# Fitting a nanobody to a NUDIX domain protein

A surface that mixes charged side chains, nonpolar patches and exposed backbone poses a chemical problem: a binder must displace water from it without leaving polar groups unpaired. Here that surface belongs to a NUDIX domain-containing protein from a Geodermatophilaceae bacterium, and the binder is a nanobody. All structures and binding effects are computed, not measured.

Target sequence: MTWAGVPAAPPRPWRLSARLLLVDADERILLVPVTDDGLSWWDLPGGGVEPGETTVEAAVRETLEETGYAVPAALVGAPCWTGEVVFRWLGAWHWSRQVVHLARVRVLPEPVALMLTEEEIATHGRACWYSVPGIVSQRLVVAPFHDPVVWTRLLRGEPVDGGLVRWSAARPS

Starting nanobody: EVQLVESGGGLVQTGDSLRLSCAASGSTSNILMMAWFRQAPGKQRELVARVLRSGSTAYADFAKVRFTISRDTAKQTVYLQMSSLRPEDTAVYYCAVITTSDFYWGQGTQVTVSS

Computed backbone of the complex, before any changes:
């Protein structure tokens, strides 16, 4: 399938992003619903790495800000998925080097109030827990990857190099 | 472990200013974020403002114009300067500190804004 509207030359990766694959005791994954330009999908919590942050610190901070869950950095493992993701957001094309860390938790306190930016208030909804069978059966579109084989491998502890990902919430016809 | 002591709350009138302070002590070298939250009766605790270790700040919409968060790293103290206070700002204000290992709440300080 062709990806109409992608820039003629890919922009250089200039932004590092970190995300958290947060897994509870029932093997459910925390996802954040997102809406932009009439499309809806689900993200792993995460965002840009700030100056002076490690990718672990950014993943923990962004998870707290977007979902209200405070996850100790000590529970966050090595990167389980890495890739370069090209996607459309708020009317523009973005190129992001993304690092996903796995964290397994048994008990989390109730989430605190969210710390969303103005953009995120307009685009983000309440996070929900989904099992991988639930993602498949409900046909959820998930960023940065939605292939159930990838989810299964990551939950088994198998690191994945995603390479270049041209991600879109709109399925090609 | 981190211990938090808030101060500066009180009863004020509409239009007044207040400055809240929160001093952090103990194992403070691992602090990633310092924040102020508030909770009005019958409502959920909500973010007011936060400051990252980098100095980057973010504010809730209601706070953007009227409130300023700042940090004194030498004293490990975070401040919330509140101006143009309104009755809807009446709440218990909580200091919060996020470290690499834990999330800590202060005991809270009451702010009451009369008409």

Numbering runs sequentially along each chain, not by an antibody scheme. Residues are the nanobody's unless labelled "target". Each mutant is built on and compared with the best design so far, called the template.

## R53Y

R53 lies in CDR2, and its partners are unknown because the starting design cannot be docked reliably. The bottom line on R53Y is poorer predicted binding. The mutant also lacks a reliable placement, so no contacts explain the result.

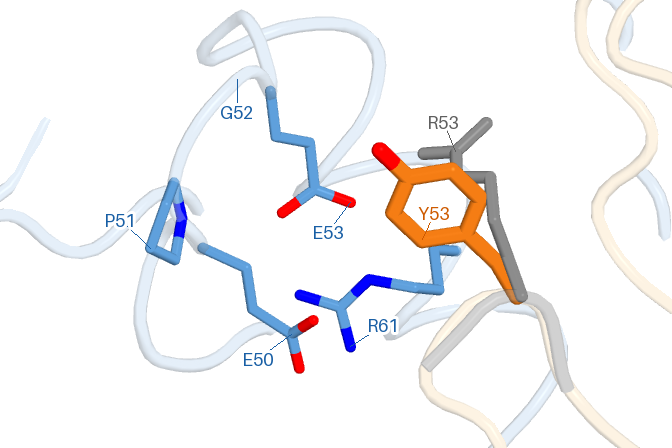
R53Y near target E50, G52 and R61, with the old binder overlaid on the new pose (old side chain gray, new orange, target blue). Each close-up shows one of several predicted models, with close polar atoms joined by dashes; the text goes by what most predictions agree on, which may be fewer bonds.

## L32N

L32, in CDR1, likewise has no assignable partners. The computed verdict on L32N is strongly beneficial, and it becomes the template. The complex is now well defined, with N32 hydrogen bonding to target E53 and resting against target E57. An amide may help settle this design beside those acids.

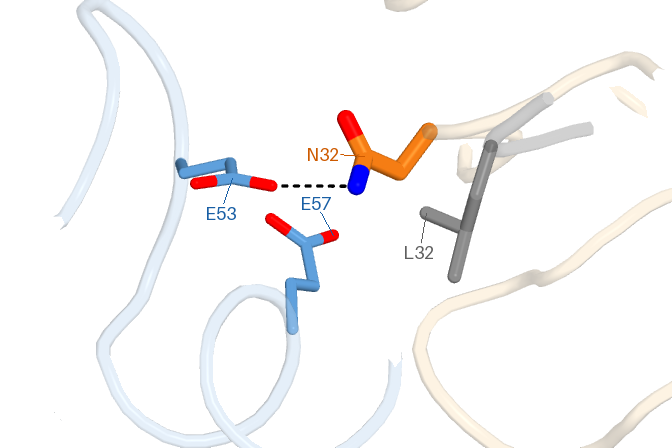
L32N beside target E53 and E57.

## R53H and I98L

R53 forms a salt bridge with target E57 and a hydrogen bond to the backbone of target G52, while I98, in CDR3, touches target V60. With R53H and I98L, predicted recognition is much poorer. No dependable pose remains, and this mutant alone cannot separate the two changes.

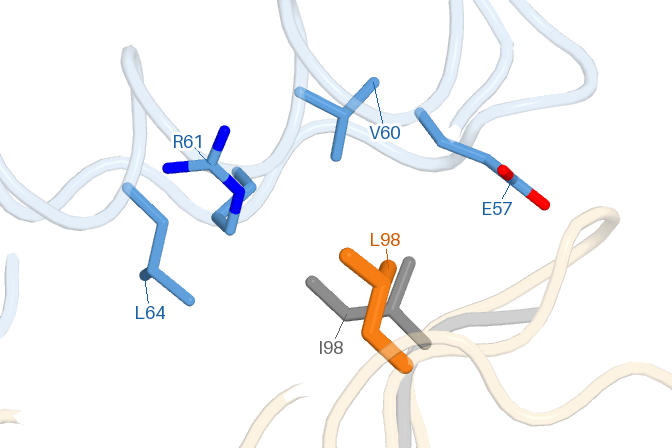
I98L among target E57, V60, R61 and L64.

## T100Y

T100, in CDR3, only grazes target E57 and A73. T100Y is predicted to be unfavorable. Y100 makes a backbone hydrogen bond with target A74 and W105 meets target V112, but S101 loses its own bond to target A74. The bulky ring may shift the loop.

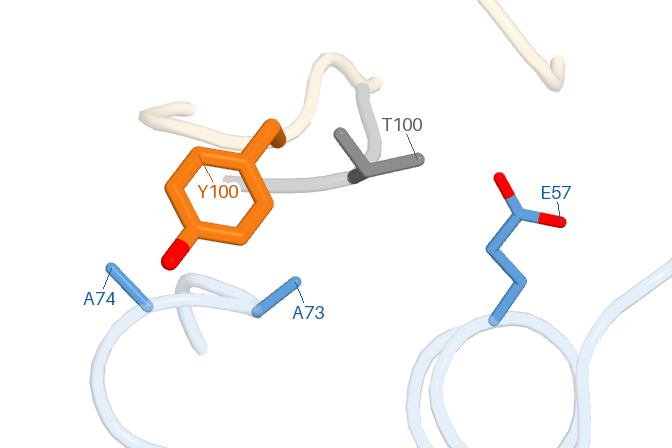
T100Y near target E57, A73 and A74.

## S101N

S101, in CDR3, bonds backbone to backbone with target A74. S101N leaves predicted binding essentially unaffected and is not kept. The bond persists, as suits a contact that needs no side chain.

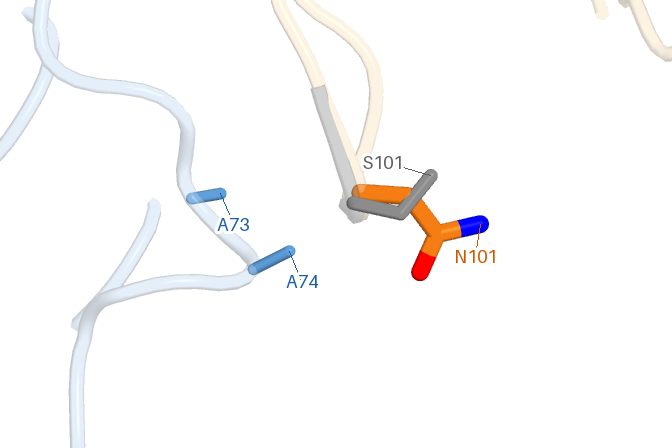
S101N beside target A73 and A74.

## R50V and S101D

R50, in CDR2, forms a salt bridge with target E65 while lying near the like charge of target R61; S101 bonds to target A74. Together, R50V and S101D are computed to be severely detrimental. The placement becomes uncertain. Losing the bridge is a plausible cause, although the added acid could contribute.

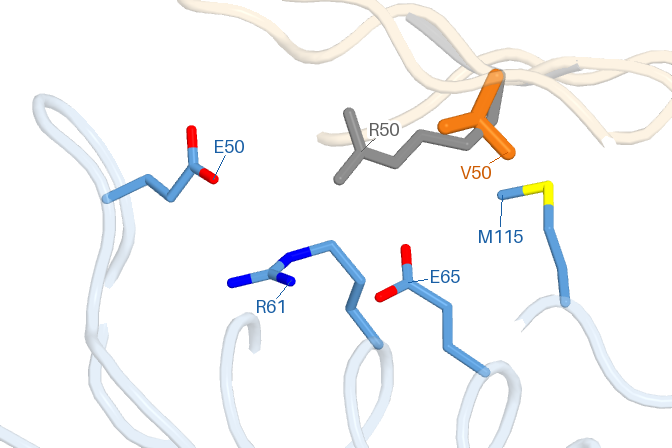
R50V overlaid on the earlier pose, near target R61, E65 and M115.

## I98L

I98, which contacts target V60, now changes alone. In the I98L mutant, predicted recognition is better, and the change is kept. L98 reaches both target V60 and R61. M33 gains contact with target R61, and hydrogen bonds link T100 to target E57 and S101 to target A73, while Q44 leaves target V112 and A113.

Moving the side chain's branch outward may improve the fit against the helix. This result also implicates R53H in the earlier paired loss.

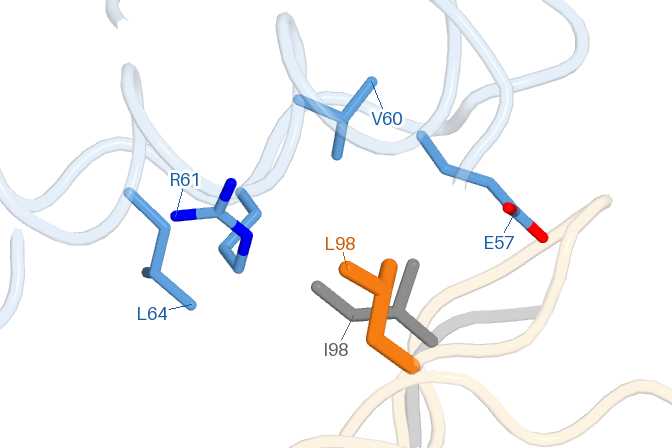
I98L with target V60, R61 and L64.

## R53W

R53 holds target E57 and the backbone of target G52. R53W is modelled as highly unfavorable, and no clear pose survives. Tryptophan has no charge to offer the acid, and its rigid ring probably cannot mimic arginine's hydrogen bonding.

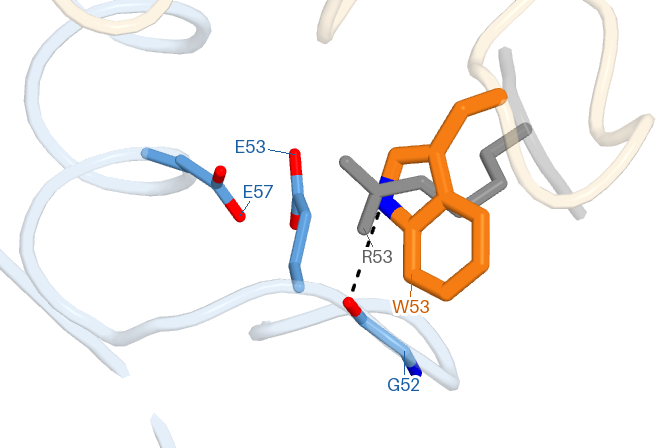
R53W near target G52, E53 and E57.

## S54R and S56P

In CDR2, S54 brushes target E50 and P51, and S56 brushes target E50. S54R with S56P gives much poorer predicted binding. R54 lies against target P51 and G52, P56 makes only glancing contact, and T100 loses its bond to target E57. Proline may strain the loop or arginine may crowd it; neither is isolated.

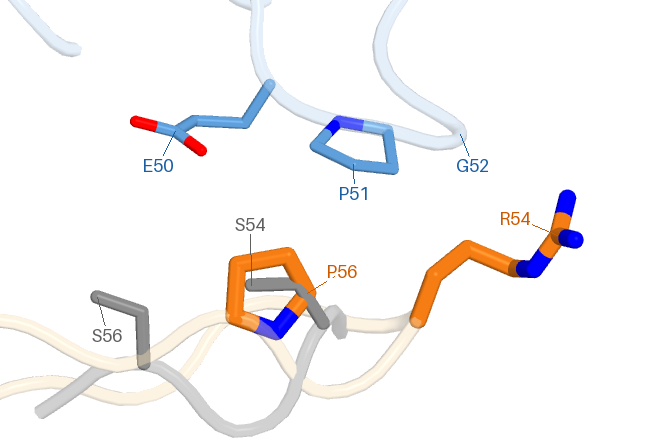
S54R and S56P beside target E50, P51 and G52.

## R50L

R50 pairs with target E65, close to the positive target R61. The computed verdict on R50L is strongly detrimental, with no trustworthy pose. Leucine removes both attraction and repulsion, so the attraction appears to matter more.

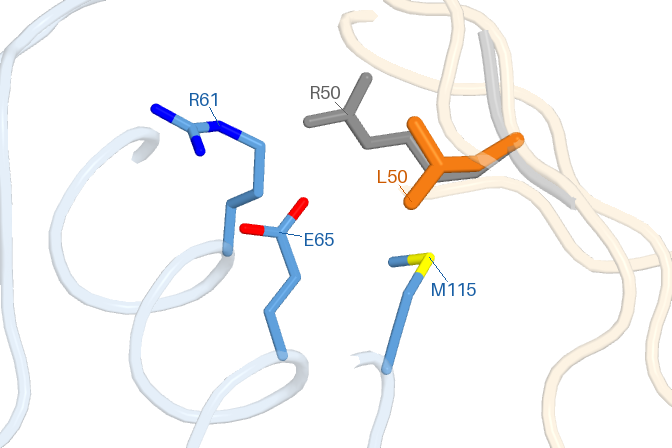
R50L overlaid on the earlier pose, with target R61, E65 and M115.

## R50N

R50N replaces the same partner of target E65 with a small amide. Predicted recognition is far poorer, and docking is unresolved. Polarity without arginine's length and charge seems insufficient.

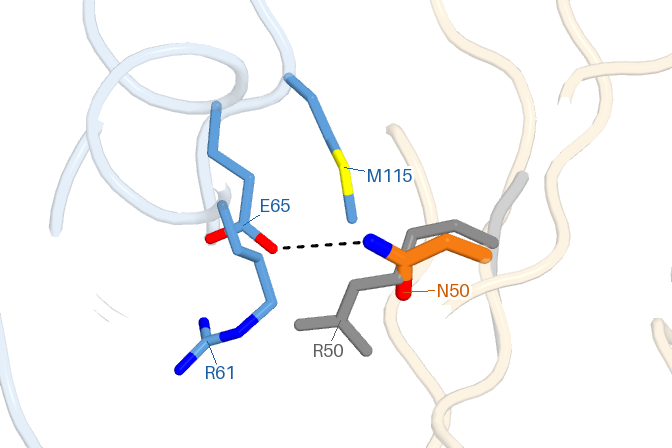
R50N near target R61, E65 and M115.

## R50H

R50H offers target E65 an imidazole in place of arginine. The prediction is very unfavorable, again without a settled pose. Histidine is shorter and mostly neutral, so it probably cannot maintain the salt bridge either.

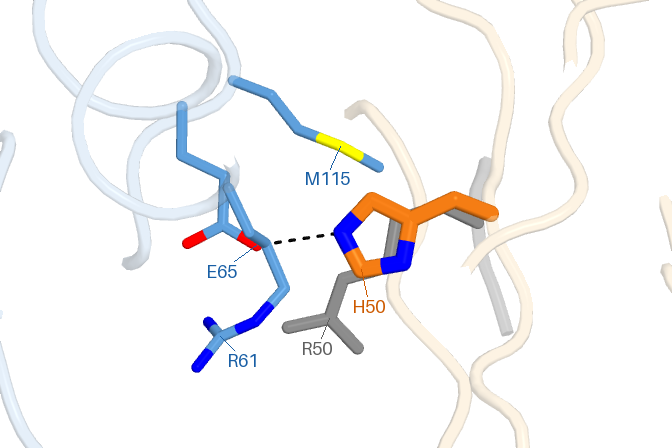
R50H near target R61, E65 and M115.

## M33L

M33, in CDR1, leans on target R61. The bottom line on M33L is improved predicted binding, making it the template. L33 contacts target E65 and M115 instead, and L98 adds target L64. F37 shifts from target V112 to target A113, R45 loses its backbone bond to target A113, and R50 is no longer close to target R61. The compact leucine may let the surfaces seat better.

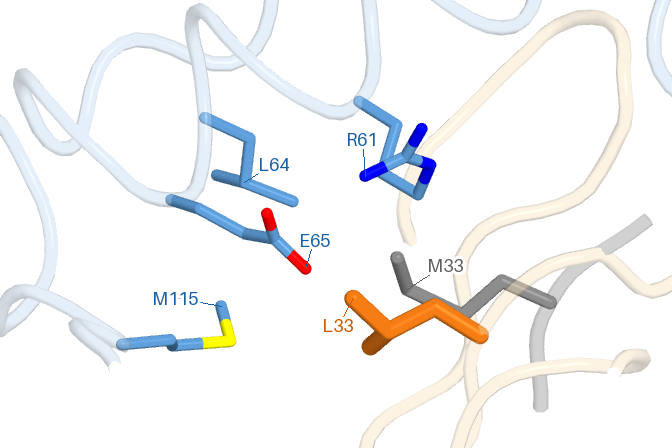
M33L among target R61, L64, E65 and M115.

## L52Y and R53E

In CDR2, L52 rests on target E50 and R61, while R53 engages target G52 and E57. Combined, L52Y and R53E are computed to be severely detrimental, and the pose becomes indeterminate. Putting an acid opposite target E57 likely causes repulsion, though tyrosine's bulk may also hurt.

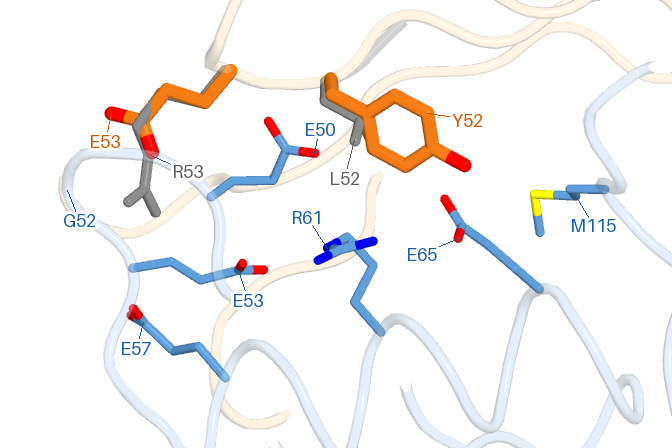
L52Y and R53E overlaid on the earlier pose, near target E50, G52, E57 and R61.

## N32L and A58L

N32 hydrogen bonds to target E53, and A58, in CDR2, touches target T117. With N32L and A58L, predicted recognition is better, and both enter the template. L58 spans target M115, L116 and T117, while L32 lies against target E57. T100 takes over the backbone bond to target A73 from S101, D61 approaches the like charge of target E118, and F103 leaves target A70.

Broader packing by L58 is a plausible reason, but neither change is tested alone here. The return to L32 shows that asparagine is dispensable in this background.

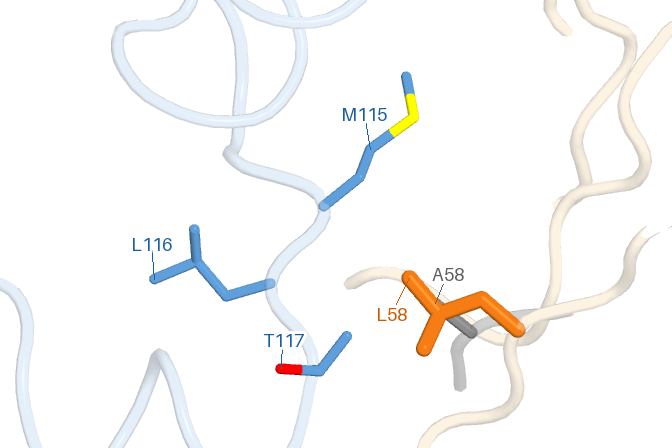
A58L beside target M115, L116 and T117.

## L52F

L52 sits against target E50 and R61. L52F is predicted to be highly unfavorable. F52 keeps both partners and adds target E65, but L33 loses contact with that residue. The ring may displace its neighbor: touching more residues need not mean fitting better.

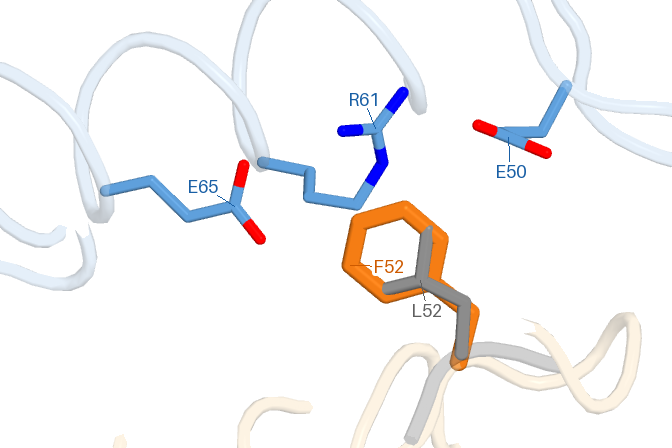
L52F among target E50, R61 and E65.

## L33P

L33 contacts target E65 and M115. L33P gives much poorer predicted binding and no credible placement. Proline shortens the side chain and constrains the backbone, either of which could disrupt the fit.

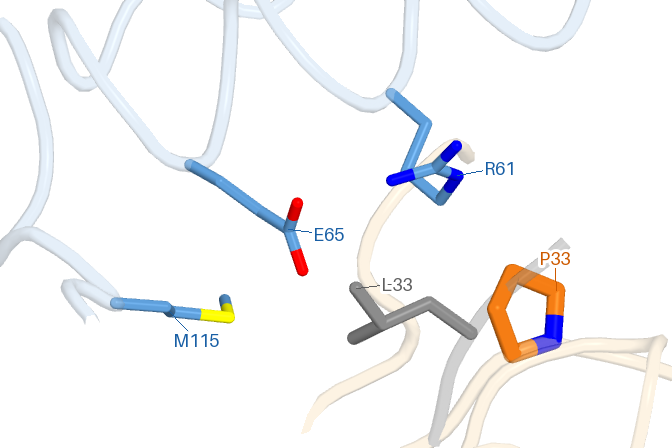
L33P overlaid on the earlier pose, near target R61, E65 and M115.

## S54L and S101L

S54 now hydrogen bonds to target E50 and touches target P51, while S101 skims target P72. The computed verdict on S54L with S101L is inconsequential, so the template stands. L54 lies against target P51 and G52, perhaps offsetting the lost hydrogen bond, and L101 remains peripheral.

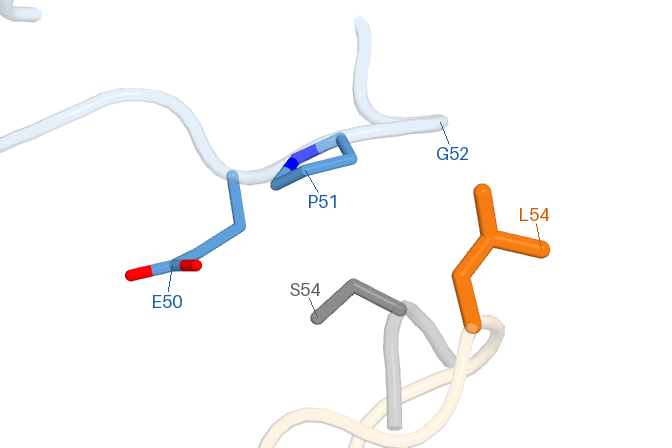
S54L beside target E50, P51 and G52.

## The final design

The best design carries M33L, A58L and I98L, with position 32 back at leucine. It is predicted to bind far better than the start, through a confidently modelled interface.

Final sequence: EVQLVESGGGLVQTGDSLRLSCAASGSTSNILLMAWFRQAPGKQRELVARVLRSGSTLYADFAKVRFTISRDTAKQTVYLQMSSLRPEDTAVYYCAVLTTSDFYWGQGTQVTVSS

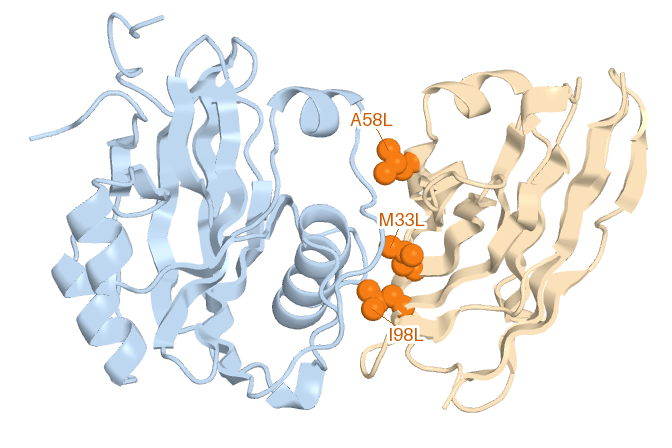
The final complex, with the target pale blue, the binder pale orange and side chains that differ from the start as orange spheres.

## What this target wants from a binder

The predictions favor two arginines facing the target's helix: R50 for target E65, and R53 for target E57 and the backbone of target G52. Every mutant replacing either fares worse, even though R50 again lies near target R61 in the final model.

Around them, the predictions favor leucines at 33, 52, 58 and 98, covering the helix and adjoining loops. Target M115 is a nonpolar hub, met by L33, L58, F103 and the framework residues F37 and L47. At the edges, K64 forms a salt bridge with target E118, and T100 pairs its backbone with target A73. Position 101 appears tolerant, and the preference at 32 may depend on its surroundings.

The predictions argue against aromatic rings at 52, 53 and 100, proline at 33, the S54R and S56P combination, and above all the loss of either arginine.